User: The target is the DUF7344 domain-containing protein from Halomicrobium.

Target sequence: MTEHGSLPTDASDDKPDHVLRLLASETRRATLRELRSEPSRSLDALADAVADSGDVSVESTERLSRRLHHCHLPRLETAGVCRYDPDKSRVDYVGDETVEAVLSLLEE

Starting minibinder: PMYLRIFEEKVKEAKGDIDKLINAFDYLLKSTDNFDDHLYAVKLVISNAKKKDLEVAADLIVELYSGDFYDSIDEIKQVRSYAYKLVRERLQ

Predicted complex (target, then binder):
Amino acid sequence: MTEHGSLPTDASDDKPDHVLRLLASETRRATLRELRSEPSRSLDALADAVADSGDVSVESTERLSRRLHHCHLPRLETAGVCRYDPDKSRVDYVGDETVEAVLSLLEE
Amino acid sequence: PMYLRIFEEKVKEAKGDIDKLINAFDYLLKSTDNFDDHLYAVKLVISNAKKKDLEVAADLIVELYSGDFYDSIDEIKQVRSYAYKLVRERLQ
Repeated sequence: MTEHGSLPTDASDDKPDHVLRLLASETRRATLRELRSEPSRSLDALADAVADSGDVSVESTERLSRRLHHCHLPRLETAGVCRYDPDKSRVDYVGDETVEAVLSLLEE
Repeated sequence: PMYLRIFEEKVKEAKGDIDKLINAFDYLLKSTDNFDDHLYAVKLVISNAKKKDLEVAADLIVELYSGDFYDSIDEIKQVRSYAYKLVRERLQ
């Protein structure tokens, strides 16, 4: 199977495919691991934790924080995994049964 | 093709907003497997990003592309090289 195409994504019909795309990102996987460990924290604290984990290549915590703000946290929130309040700079882990199951398999 | 016109409209409507530009890029990646379209999209997004956002925009372009086309190693390298080349050109 060629890997040059986009995976099908449609939140209503393709939950398993959406979860696989969500978890393809090393940054999103590291972010989820940190949120499982401490489920409520500021964006900056989360970025620091992800950077300190050593699981992702990070040029600076400030750039990582902006990538989380603009891309990764919105995608995790849309998937129902967390709540992100950019005005208060707060991230709260909600969790999702399917996402947790797939992430656990990838960690084995 | 219609997806290119829609992509271009999304970029125009973004008016430099990085969130909207990245969403436009994501739409384009989901619409086509054509590598020339991917490079065009990189160029259009970087050309329309504000200077303060250029490095983060390139970071996000590479992250999204690598997620969607993870087995396309050579294409990922080319997208990375091209995105940061465009950033350097804008910052000169």

All structures and binding changes here are computed rather than measured, reflecting how a structure prediction model rates each variant's interface.

What does Asp19Leu/Leu29Ser do to the binder?

Model: Predicted binding is weaker, so the starting design remains the incumbent. Helix 2 trades an acid for a hydrophobic side chain, and a leucine for a small polar one. Neither design is placed reliably on the target, so contacts cannot explain the difference.

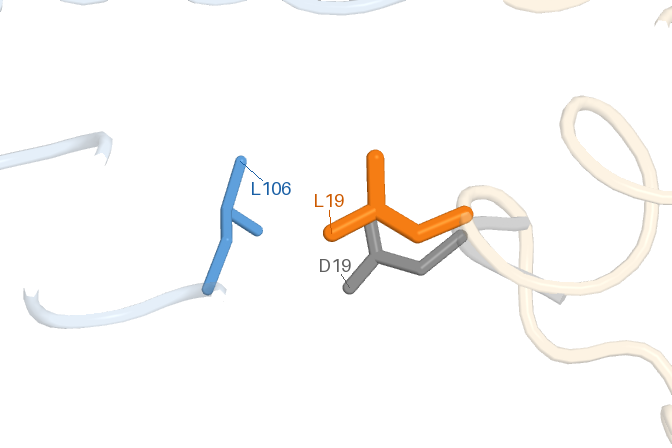
Asp19Leu and target Leu106, with the old binder overlaid on the new pose; close-ups show old side chains in gray, new ones in orange and target residues in blue. In every panel, a dashed line is a polar contact in that particular model; only those that persist from model to model count as bonds in the text.

User: What about Asp59Leu/Asp71Pro?

Model: It comes out behind the incumbent in the prediction. The binder gives up acids in helix 4 and a loop, where proline also restricts the backbone. No dependable binding mode emerges.

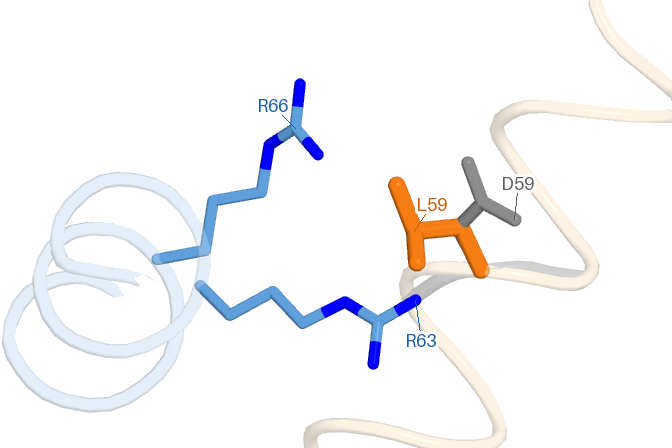
Asp59Leu with target Arg63 and Arg66, the old binder overlaid on the new pose.

User: And Leu60Tyr/Phe69Gln?

Model: The predicted effect is negative. The binder's helix 4 gains an aromatic ring while a loop loses one, but the docking is too uncertain to say which matters.

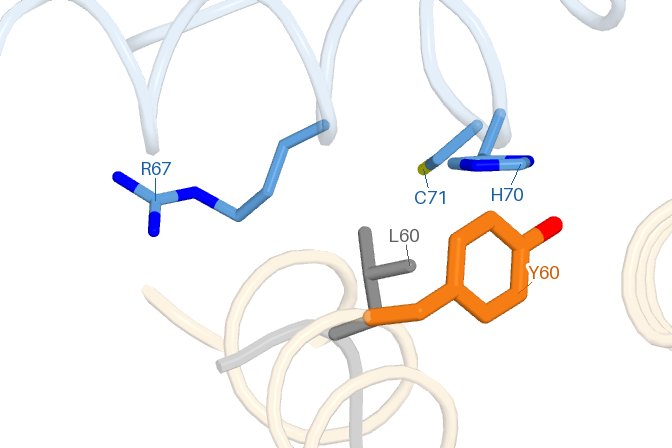
Leu60Tyr with target Arg67, His70 and Cys71.

User: How does Lys30Thr/Val56Asp fare?

Model: This variant is expected to be a weaker binder. Removing a lysine from helix 2 and adding an acid to helix 4 makes the binder more negative without settling where it sits.

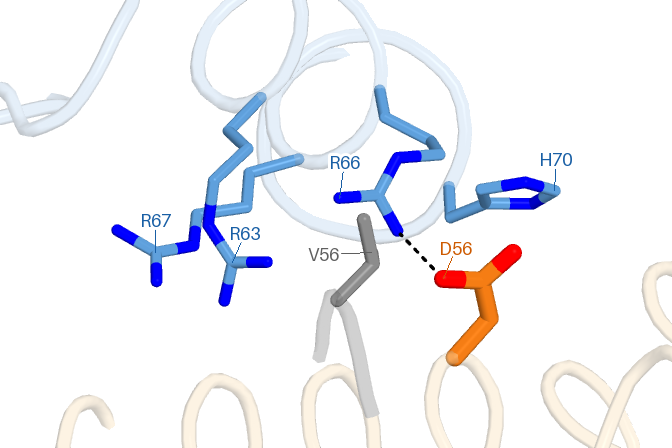
Val56Asp with target Arg63, Arg66, Arg67 and His70.

User: What happens with Asp26Val/Glu63Met?

Model: It falls behind in the prediction. Acids on binder helices 2 and 4 become hydrophobic, and there is no trustworthy interface in which to interpret them.

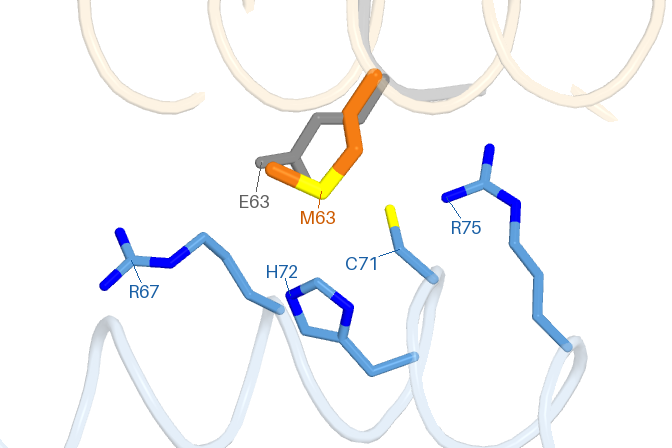
Glu63Met with target Arg67, Cys71, His72 and Arg75, the old binder overlaid on the new pose.

User: The next round is Lys30Thr/Ser72Asp. What does it do?

Model: Predicted binding weakens. The same helix 2 mutation now accompanies a new acid in a loop, and the binder's placement stays unresolved. The starting design is still the incumbent.

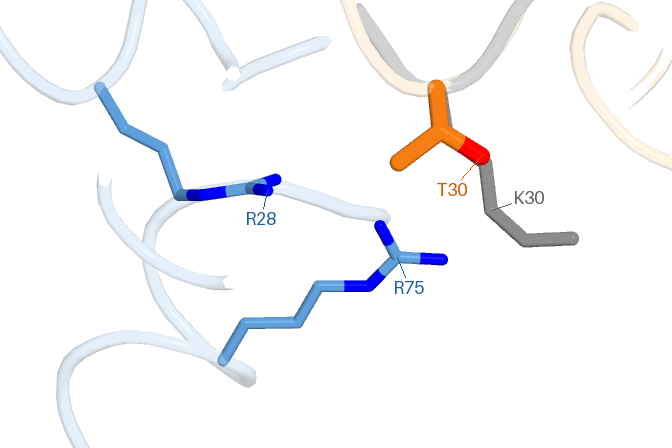
Lys30Thr with target Arg28 and Arg75, the old binder overlaid on the new pose.

User: What about Asp53Tyr/Asp68Glu?

Model: The pair has a negative predicted effect. On binder helix 4, one aspartate becomes aromatic and another lengthens while keeping its charge. Again, there are no reliable contacts to supply a reason.

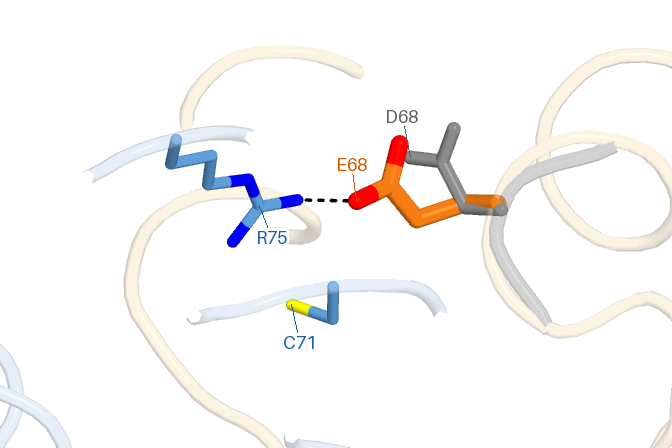
Asp68Glu with target Cys71 and Arg75, the old binder overlaid on the new pose.

User: And Glu63Asp/Gly67Trp?

Model: Predicted binding is far stronger, and this becomes the incumbent. Where the starting design has no clear placement, helix 4 now has defined partners. Binder Asp63 forms a salt bridge with target Arg67, rests against Cys71 and His72, and hydrogen-bonds to that histidine. Binder Trp67 lies against target His18, Arg21, Leu22, Arg28 and Arg75, with a backbone hydrogen bond to Arg21.

Tryptophan offers a broad ring that suits both leucine and arginine side chains, and replacing glycine may also steady the helix. That plausibly anchors the binder, though this round cannot separate the two mutations.

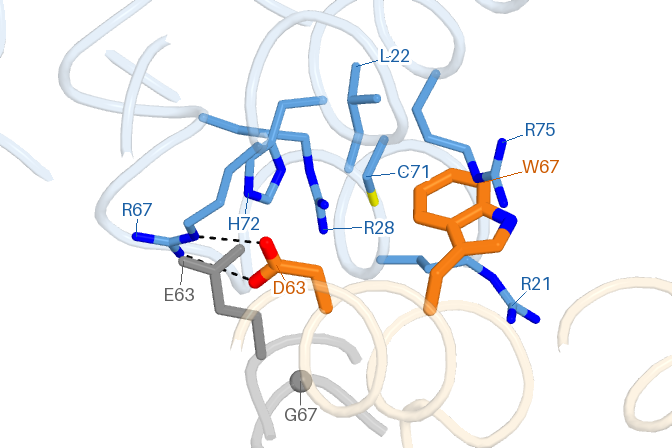
Glu63Asp/Gly67Trp with target Arg21, Leu22, Arg28, Arg67, Cys71, His72 and Arg75.

User: How does Asp19Gln/Val56Trp compare?

Model: It comes out far behind in the prediction and is dropped. In the incumbent, Asp19 on helix 2 touches and hydrogen-bonds to target His70, while Val56 on helix 4 leans on target Arg66. The variant no longer docks convincingly. Losing the acid, crowding the interface with tryptophan, or both could be responsible.

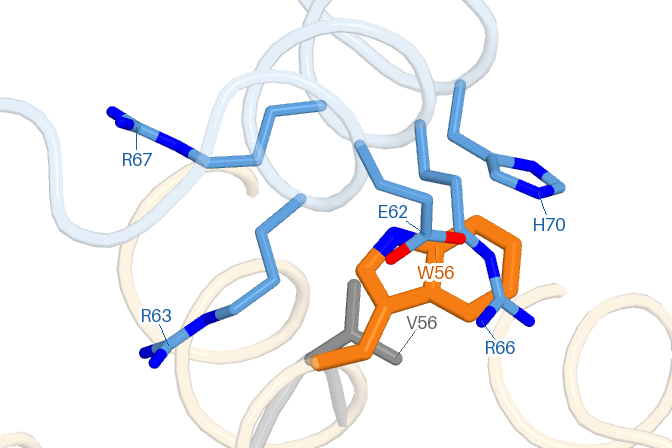
Val56Trp with target Glu62, Arg63, Arg66, Arg67 and His70, the variant overlaid on the earlier pose.

User: What does Asp26Arg/Val56Asp do?

Model: It comes out ahead in the prediction, and both mutations carry forward. Where valine only rests on target Arg66, binder Asp56 forms salt bridges with target Arg63 and Arg66 and lies against Arg63. Binder position 26, on helix 2, stays peripheral: aspartate grazes target Arg75, and arginine grazes His70 and Pro74.

The binder also shifts. Its Ile18 meets target Arg66, its Ile22 meets target His70, and its Asp19 trades packing on His70 for a salt bridge with Arg66. Binder Lys30 leaves the like-charged target Arg75, while binder Asp53 loses its bridge to Arg66.

An acid among arginines is an appealing explanation, but the credit is shared. Val56Asp also appears in the earlier losing pair with Lys30Thr, so any benefit probably depends on context.

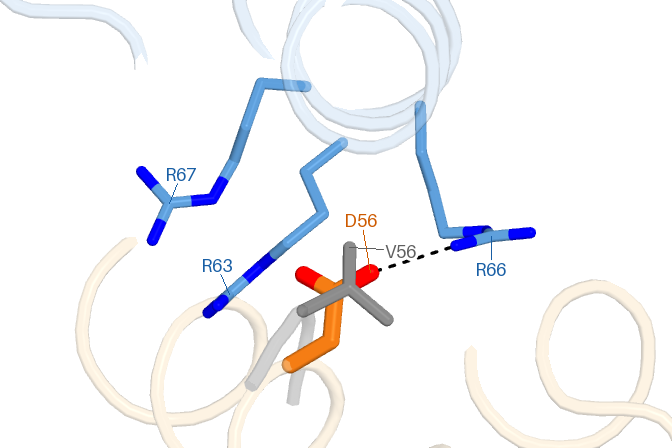
Val56Asp with target Arg63, Arg66 and Arg67.

User: What about Ile22Ser/Asp68His?

Model: The predicted effect is strongly negative, and the incumbent stays. Binder Ile22 sits against target His70, whereas binder Asp68 only brushes target Glu3 and His4. With both replaced, the binding mode becomes uncertain. Serine may be too small and polar to support the histidine ring, although the mutation at 68 could contribute.

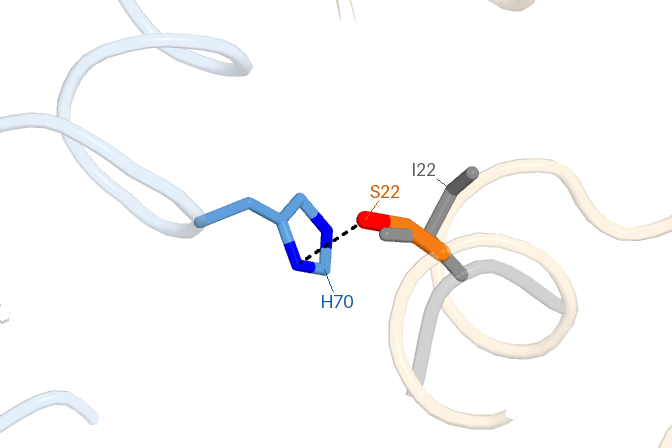
Ile22Ser with target His70.

User: And Trp67Gln/Phe69Ile?

Model: This is expected to be a much weaker binder, so it is discarded. The incumbent's Trp67 nestles against target His18, Arg21, Leu22 and Arg75, but glutamine merely skims Arg28, Cys71, His72 and Arg75. In the binder's loop, Phe69 touches target His4, while isoleucine finds no consistent partner. The binder moves, and its Asp63 loses its hold on target Cys71 and Arg75. This fits tryptophan acting as an anchor, with the caveat that both aromatic rings go at once.

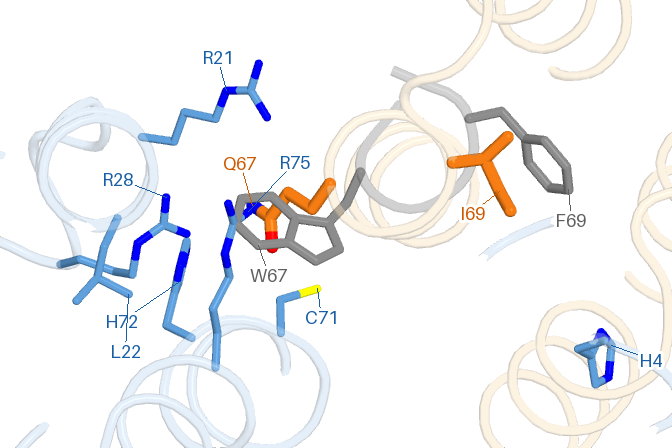
Trp67Gln/Phe69Ile with target His4, Arg21, Leu22, Arg28, Cys71, His72 and Arg75.

User: How does Asp56Glu/Leu64Phe fare?

Model: Predicted binding is far weaker, and neither helix 4 mutation is kept. Binder Glu56 retains the salt bridges to target Arg63 and Arg66 and adds packing against Arg66. Binder Phe64 keeps leucine's contact with target Cys71 and also reaches His70, while binder Asp63 loses contact with Cys71. The larger side chains may spoil a close fit, but the contacts do not readily explain so large a drop.

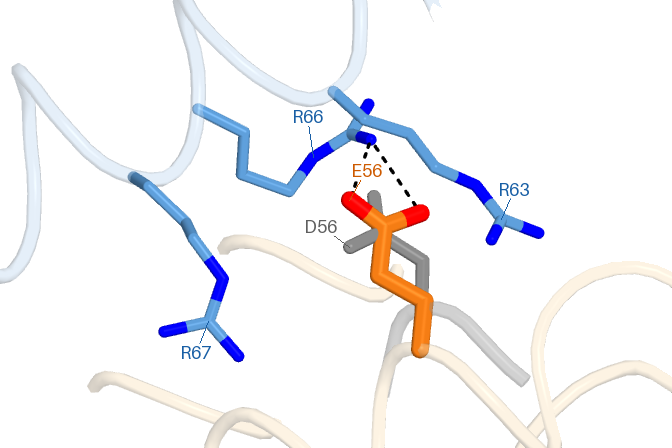
Asp56Glu with target Arg63, Arg66 and Arg67.

User: What happens with Ile22Leu/Asp59His?

Model: It trails the incumbent in the prediction. Binder Asp59, on helix 4, bridges to target Arg63 and Arg67, whereas histidine only touches and hydrogen-bonds to Arg67. Binder Leu22 keeps the contact with target His70 and adds Arg66. The pose changes, and binder Asp63 loses its bridge to target Arg67. Reduced charge pairing may be the cost, or leucine's different shape may displace helix 2.

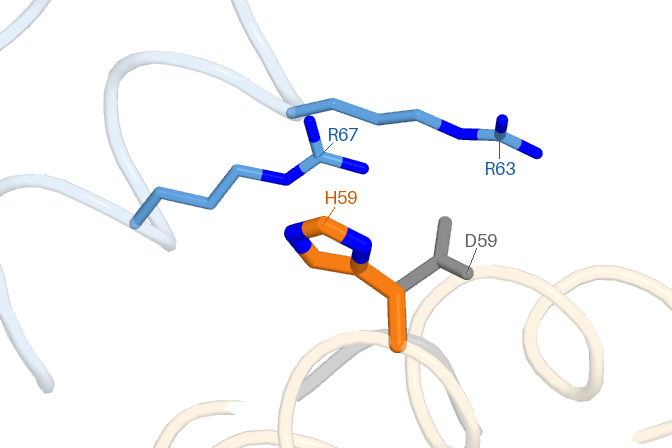
Asp59His with target Arg63 and Arg67.

User: What about Asp19Thr/Leu60Ser?

Model: The predicted effect is large and negative, so the incumbent holds. Its Asp19 bridges to target Arg66 and hydrogen-bonds to His70, and its Leu60, on helix 4, lies along target Arg66 and Arg67. With small polar residues at both positions, the binder has no reliable placement. Lost charge, lost hydrophobic surface or both could account for that.

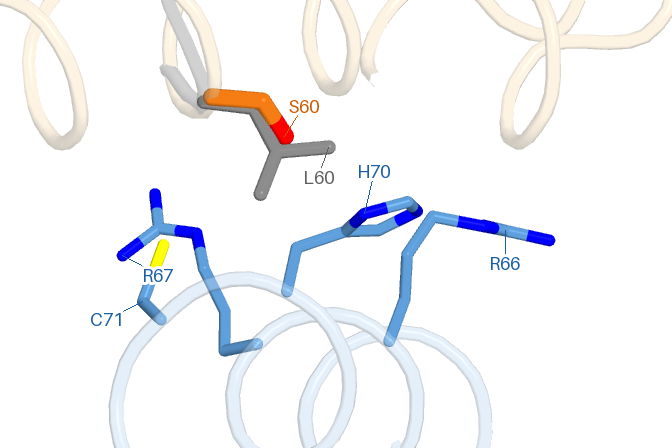
Leu60Ser with target Arg66, Arg67, His70 and Cys71, the variant overlaid on the earlier pose.

User: And Arg26Asn/Asp63Glu?

Model: Predicted binding is about the same, and the incumbent is retained. Binder Asn26 just brushes target His70, remaining as marginal as the arginine. Binder Glu63 lacks aspartate's bridge to target Arg67, but keeps the Cys71 contact and the salt bridge and backbone hydrogen bond to Arg75, against which it now also rests.

Either acid seems acceptable here. Since glutamate is the starting residue, this points indirectly to Trp67 as the main source of the gain from Glu63Asp/Gly67Trp.

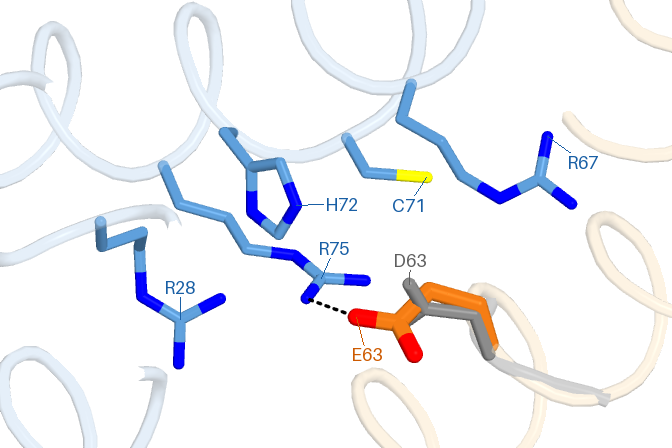
Asp63Glu with target Arg28, Arg67, Cys71, His72 and Arg75.

User: What does Asp59Gln/Phe69Gln do?

Model: It comes out roughly level in the prediction and is not adopted. Binder Gln59 replaces the salt bridges to target Arg63 and Arg67 with a hydrogen bond to Arg67, and binder Asp63 loses its Arg67 bridge too. Glutamine also removes a like charge near target Glu59, which may compensate. Binder Gln69 gives up phenylalanine's contact with target His4.

These contacts therefore look dispensable. Lost bridges alone probably do not explain the Ile22Leu/Asp59His result, and tryptophan is the likelier loss behind Trp67Gln/Phe69Ile.

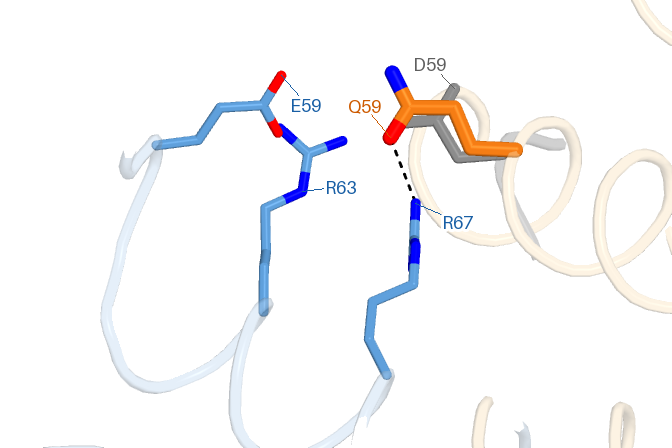
Asp59Gln with target Glu59, Arg63 and Arg67.

User: Which design is best overall, and what does this target want from a binder?

Model: The best carries Asp26Arg/Val56Asp/Glu63Asp/Gly67Trp. It has a confidently modelled interface and is expected to be a far stronger binder than the starting design.

Final sequence: PMYLRIFEEKVKEAKGDIDKLINAFRYLLKSTDNFDDHLYAVKLVISNAKKKDLEDAADLIVDLYSWDFYDSIDEIKQVRSYAYKLVRERLQ

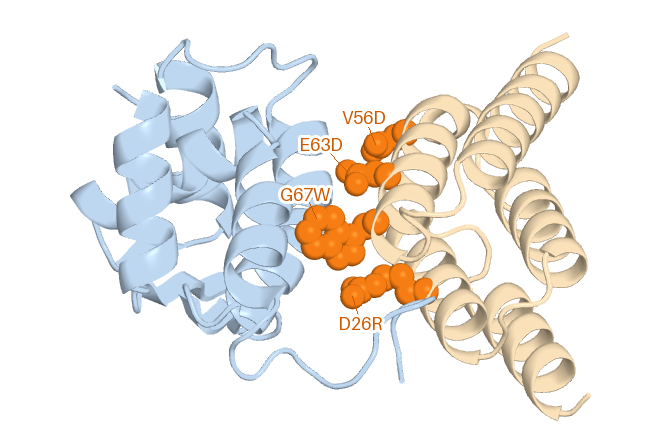
The whole final complex, with the target in pale blue, the binder in pale orange and side chains that differ from the start as orange spheres.

The predictions favor a binder that meets this arginine-rich surface with an aromatic anchor, well-placed acids and hydrophobic packing. On binder helix 4, that means tryptophan at 67 against target His18, Arg21, Leu22 and Arg75, aspartate at 56 for target Arg63 and Arg66, and either acid at 63 for target Arg75. Between them, binder Leu60 supports target Arg66 and Arg67, and binder Leu64 meets target Cys71. On helix 2, the binder's Ile18, Asp19 and Ile22 bring a similar mix of packing and charge to target Arg66 and His70. Binder positions 26, 59 and 69 look more forgiving, accepting neutral amides.

Because the mutations come in pairs, what to avoid at any one position is an inference. The predictions disfavor variants that remove the binder's Trp67, neutralize Asp19, shrink Ile22 or Leu60 to serine, or put longer or bulkier side chains at 56 and 64.